The target is an ArsR family transcriptional regulator from Campylobacterales, possibly a single domain of it.

Target sequence: MSEECYRESSNISEVEKAKSFISDNHLEIEKESEKLALLSNSVRLKIVLLLKNFNKLCVCDIGEILEVNQSAISQHLRKLKDGGILNKSREGLTIYYFIDEVNNPDLIGLLEKIFLFKE

Starting minibinder: MSQEEVKKEFIELLKILKEKVEYLKENADDSDKELIEKLIELLDRFEEAVKKLQKIDGDDEEIEKLEDELDDLFEEIIILISELEQKNQ

Backbone model:
Amino acid sequence: MSEECYRESSNISEVEKAKSFISDNHLEIEKESEKLALLSNSVRLKIVLLLKNFNKLCVCDIGEILEVNQSAISQHLRKLKDGGILNKSREGLTIYYFIDEVNNPDLIGLLEKIFLFKE
Amino acid sequence: MSQEEVKKEFIELLKILKEKVEYLKENADDSDKELIEKLIELLDRFEEAVKKLQKIDGDDEEIEKLEDELDDLFEEIIILISELEQKNQ
Repeated sequence: MSEECYRESSNISEVEKAKSFISDNHLEIEKESEKLALLSNSVRLKIVLLLKNFNKLCVCDIGEILEVNQSAISQHLRKLKDGGILNKSREGLTIYYFIDEVNNPDLIGLLEKIFLFKE
Repeated sequence: MSQEEVKKEFIELLKILKEKVEYLKENADDSDKELIEKLIELLDRFEEAVKKLQKIDGDDEEIEKLEDELDDLFEEIIILISELEQKNQ
């Protein structure tokens, strides 16, 4: 027996449609896959949840809140920004981070559905 | 902010950082030497990026890219300054 599974010939057009579905959406699938991979890290997920609930925060505040050194927080924030989840703005001597809602229109809703949080 | 206001802000920020770094250099002990050397290297990179920013005119994309680099360098510098100041308490 070959490595191939049995299938009826009537399924060939559905397989070609499925192949086209994946190839047509490949870039979007990879982009969203990378975002999900970023959020699989507990510290990065906490950062995103903080920014969802408190709008904008700086490295110092996030480090104090999460009890993680500022260098590690800065590295996580850079990954989240480079991955398109966060953006930043400088106000005087402080750099604030916030969720890029334009590039992540469904992220807030997803997080609300997955997590039930007390205020 | 206009391009000229952004450029002016980074020049003022560079001045502030230079003063803070000079103070830390003068008050460093032997245990701080590696951190001070890294801080000086970061400040040199920040200054070069500010000089590069001053020469750019009208290219919004290149200016935004350089601002992002400057913000990243500034954050690294501030974190290192904070670490050094904590050691001296």

The structures are predictions, and every outcome is computed from them rather than measured.

We begin with D68P, which is predicted to be neutral. In the binder's third helix, D68 forms salt bridges with target K81 and K88 and a backbone hydrogen bond to K88. Proline keeps none of these, but binder E75 now pairs with that same K88, which may compensate. The starting design remains the parent sequence, the best so far, on which the next step builds.

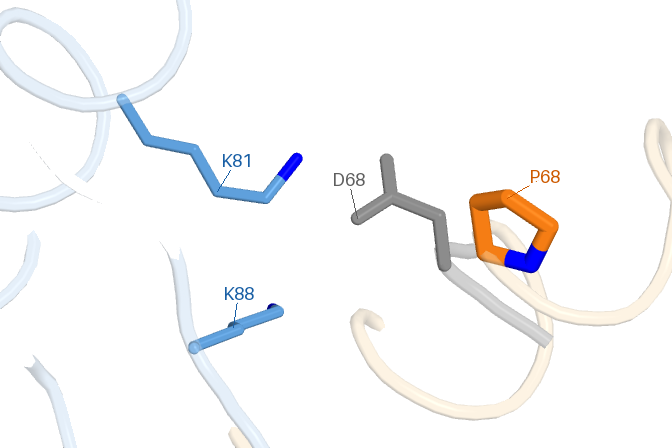
D68P beside target K81 and K88, with the old side chain in gray, the new one in orange and target residues in blue. Only one of the repeated predictions is pictured each time, with dashes for its possible hydrogen bonds; only those that persist from model to model count as bonds in the text.

Next, F74Y+E75M+I79Y is inferior by the score. In the parent's third helix, F74 rests against target L93 and I95, and I79 against target Q70. Binder E75 lies against target V59 and Y97 and hydrogen-bonds to S74 and Y97. Methionine would replace those bonds poorly, but the variant has no reliable placement, and we cannot blame one substitution.

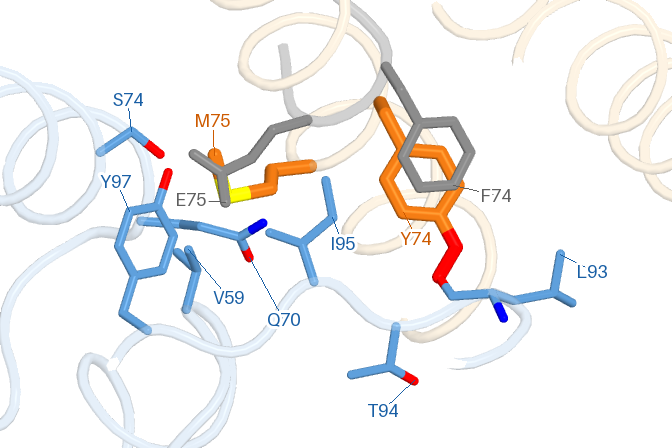
E75M and F74Y near target V59, S74, L93, I95 and Y97.

With E9K+F10E+D72S, computed binding holds level, and the parent stays. In the binder's first helix, position 9 loses its salt bridge to target R90, while the new E10 makes one where phenylalanine had packed. The acid's role seems to pass to its neighbor. Binder position 72 gives up its salt bridge to target K88, with serine only grazing that lysine and target R78.

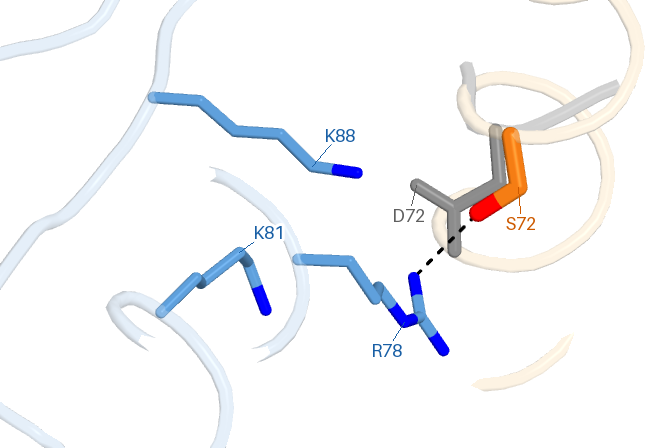
D72S with target R78, K81 and K88.

L13I is predicted to be harmless. This first-helix position goes from brushing target L93 to packing against it, and binder E67 gains a salt bridge to target R90. The added contacts bring no evident advantage, so we keep leucine.

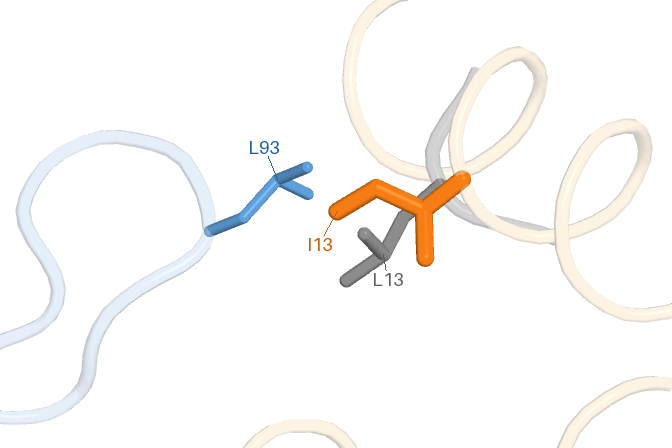
L13I next to target L93.

Now take E9R alone: computed binding goes down. No trustworthy arrangement of the complex emerges, but we have replaced an acid facing target R90 with a like charge. Lysine was tolerated here earlier, perhaps because binder E10 supplied a replacement acid.

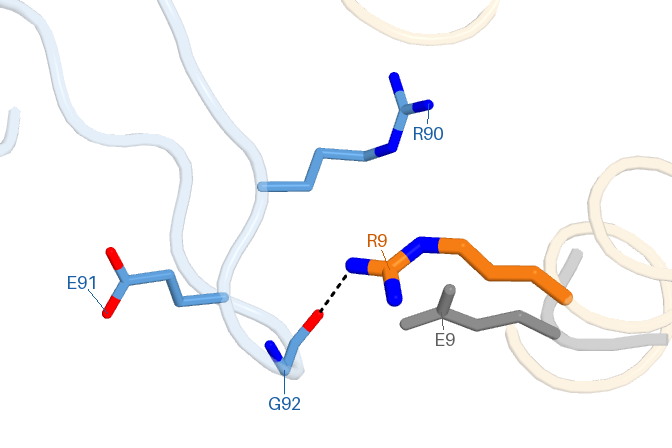
E9R alongside target R90, E91 and G92.

F10Q+L13W+E75I is predicted to be strongly deleterious. It removes the binder's ring beside target R90, adds bulk near target L93, and takes away the carboxylate that bonds to target S74 and Y97. Any of these could matter, and the variant's contacts are too uncertain to read.

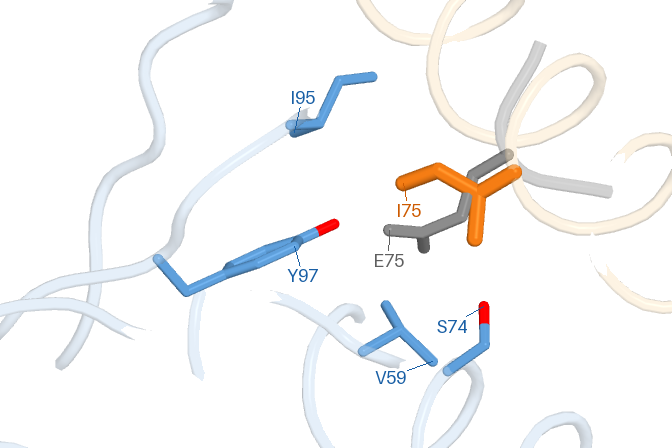
E75I among target V59, S74, I95 and Y97.

The step E9R+E75D+I79V is far inferior by the score. It repeats the charge reversal opposite target R90 and shortens the side chains reaching toward target S74, Y97 and Q70. Lost reach may add to the charge penalty, though the binder has no dependable position in which to check.

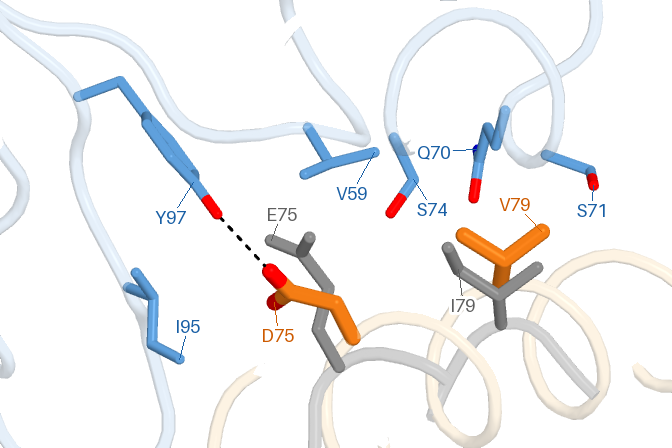
E75D and I79V facing target V59, Q70, S74 and Y97.

I78M is predicted to be beneficial and gives us a new parent sequence. Neither side chain at this third-helix position holds a consistent contact with the target, and binder F74 loses its packing against target I95. The contacts do not explain the gain.

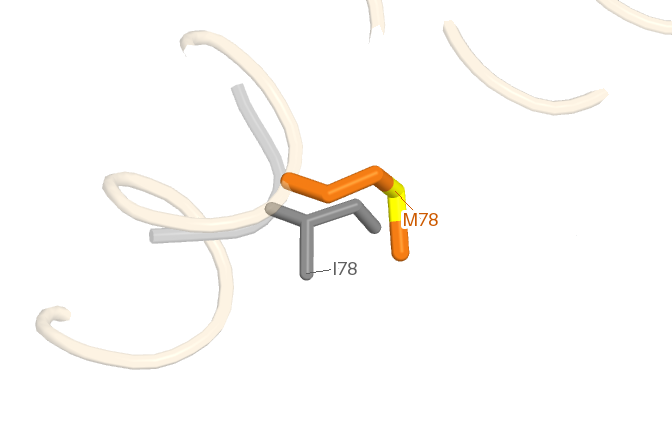
I78M, with no target residue near enough to draw.

With D72Y, computed binding goes up sharply. The binder's aspartate made a salt bridge to target K88; tyrosine instead lies against target R78 and K88 and hydrogen-bonds to target D82. Arginine and lysine have long hydrocarbon stems, so a ring with a polar tip plausibly suits this patch. Nearby, binder D71 gains a salt bridge to target K88, while binder D68 trades its backbone hydrogen bond for packing against that lysine and sits close to the like charge of target D82. We carry Y72 forward with M78.

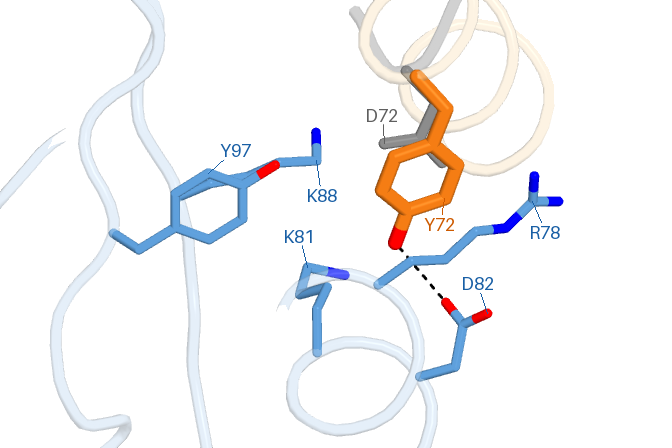
D72Y amid target R78, K81, D82, K88 and Y97.

E67Y+D71S+E75F is predicted to be very harmful. In the parent sequence, E67 pairs with target R90, D71 pairs with target K88 and R90, and E75 bonds to target S74 and Y97. Stripping these acids probably undoes the polar match, although the variant cannot be placed with confidence and their separate roles are unresolved here.

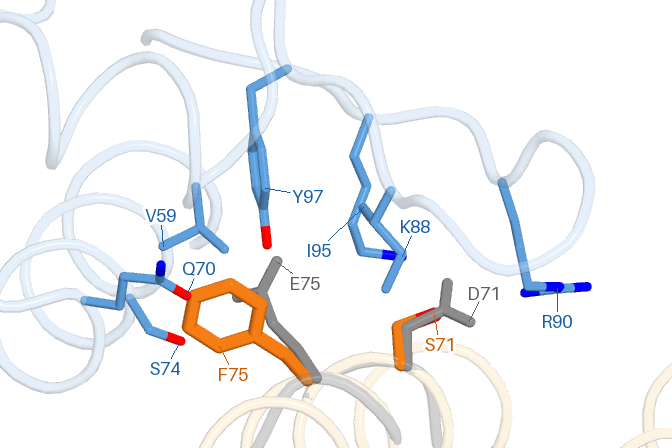
E75F and D71S, laid onto the earlier design's pose, near target S74, K88, R90 and Y97.

V6I leaves computed binding about where it was. Neither valine nor isoleucine at this first-helix position steadily engages the target, and the substitution is not kept.

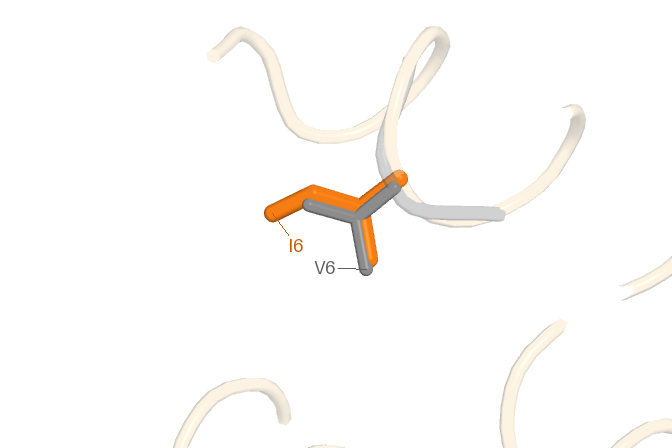
V6I, with no target residue within drawing range.

By the score, D71F is far inferior. Binder D71 both touched target K88 and I95 and formed salt bridges with K88 and R90. Phenylalanine still lies against all of them but cannot pair with a charge. Target R90 also loses its contacts with binder F10 and E67, and binder D68 stops packing against target K88. The inference is that this site needs a small acid more than a ring.

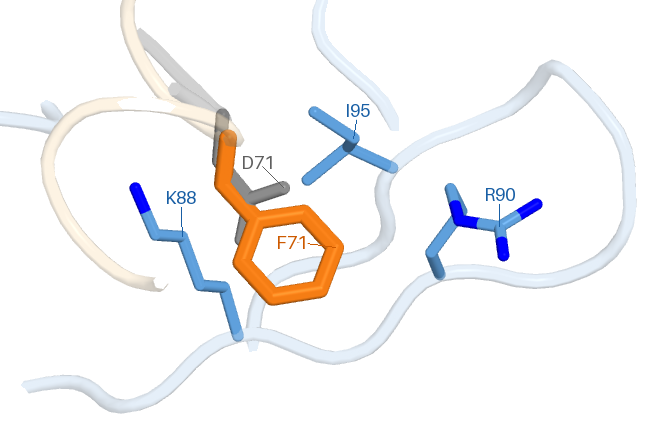
D71F against target K88, R90 and I95.

D68E is predicted to be deleterious. The longer acid retains the salt bridges to target K81 and K88 and stays near target D82, but neither it nor binder Y72 now packs against target K88. Since proline was tolerated before Y72 arrived, the cost may come from disturbing the tyrosine's fit.

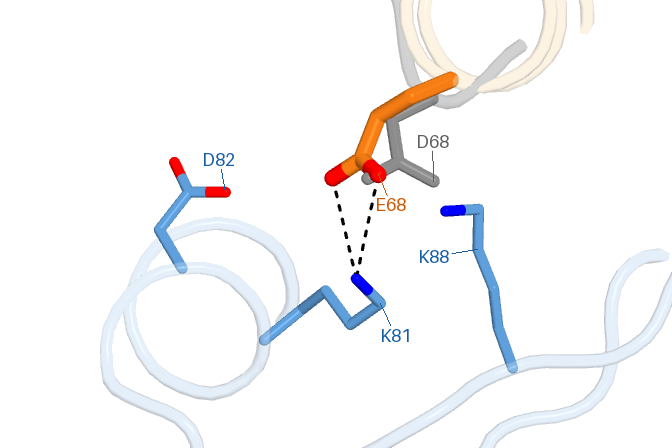
D68E with target K81, D82 and K88.

For I79L, computed binding goes down. The parent's isoleucine touches target V59 and Q70, whereas leucine reaches only Q70. The two are the same size, so the position of the branch probably matters.

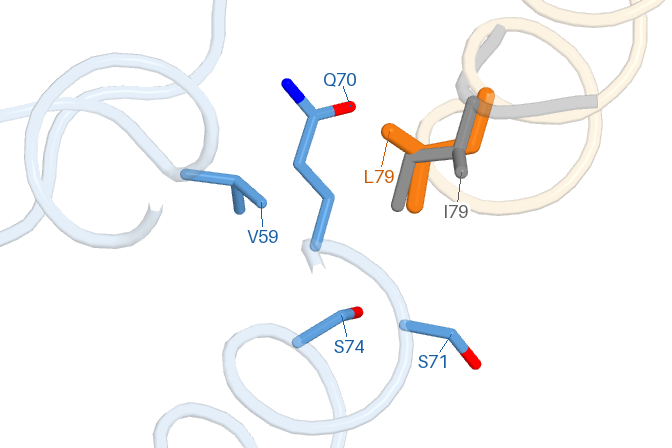
I79L near target V59, Q70, S71 and S74.

E75R is predicted to be severely harmful, and no convincing complex forms in the model. A long, positive side chain replaces the binder's hydrogen-bond acceptor for target S74 and Y97. Both its size and its charge are likely a poor match for this basic face of the target.

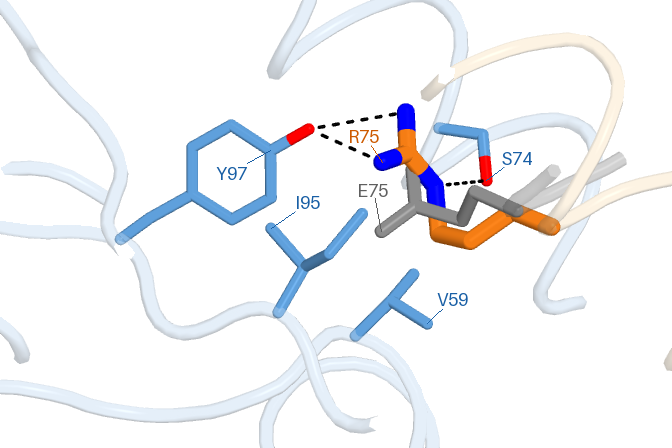
E75R beside target V59, S74, I95 and Y97.

With E75D, computed binding goes down steeply. Aspartate keeps the hydrogen bond to target Y97 but loses the bond to S74 and the packing against V59 and Y97. Binder Y72 also loses its bond to target D82 and its packing against target K88. Charge alone appears insufficient: glutamate's length matters too.

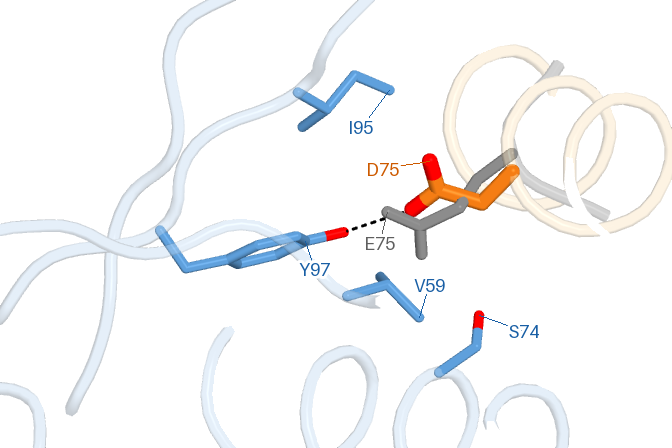
E75D with target V59, S74, I95 and Y97.

L66K+F74L+L80V is superior by the score, and all three substitutions are kept. In the third helix, binder F74 touched target L93, while leucine touches both L93 and R90. Binder M78 now meets target L93 as well, perhaps because the smaller neighbor leaves room. Binder positions 66 and 80 have no persistent target contact before or after, but the credit cannot be assigned to any one change.

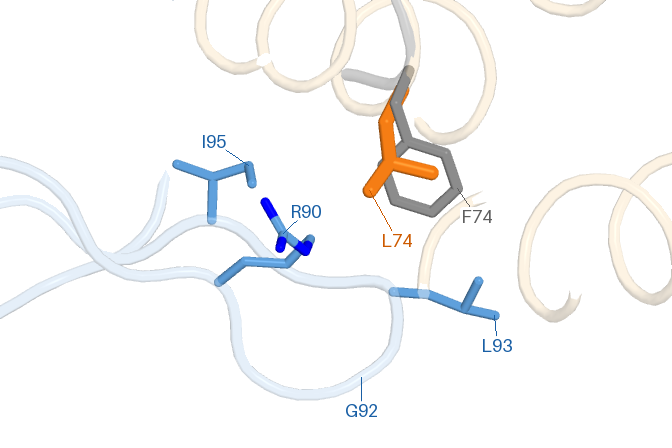
F74L by target R90, G92, L93 and I95.

The best design overall carries L66K+D72Y+F74L+I78M+L80V. It is far superior to the start by the score, and its interface is predicted with confidence.

Final sequence: MSQEEVKKEFIELLKILKEKVEYLKENADDSDKELIEKLIELLDRFEEAVKKLQKIDGDDEEIEKKEDELDYLLEEIMIVISELEQKNQ

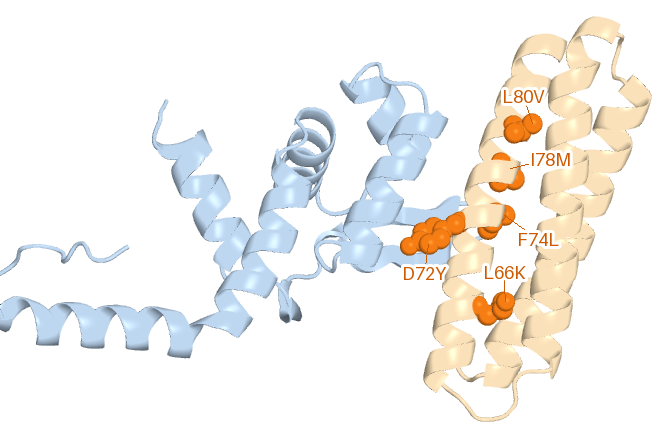
The whole final complex, with the target pale blue, the binder pale orange and side chains that differ from the start as orange spheres.

So what does this target want? The predictions favor a third helix that combines acids with closely fitted packing. Binder position 75 prefers glutamate, long enough to bond to target S74 and Y97, and position 71 prefers aspartate between target K88 and R90. Tyrosine at binder position 72, spanning target R78, D82 and K88, gives the largest predicted gain from a single substitution. Around these, binder E9 and E67 pair with target R90, binder D68 with target K81 and K88, and binder E76 with target R78.

For nonpolar contacts, the predictions favor isoleucine at binder position 79, against target V59 and Q70, and methionine at 78. That methionine joins binder I16, K20 and L74 around target L93, though L74 is supported only as part of a combined step. They disfavor a positive charge facing target R90 without a replacement acid, a ring at binder position 71, a longer acid at 68, leucine at 79, and shortening or reversing the charge of binder E75.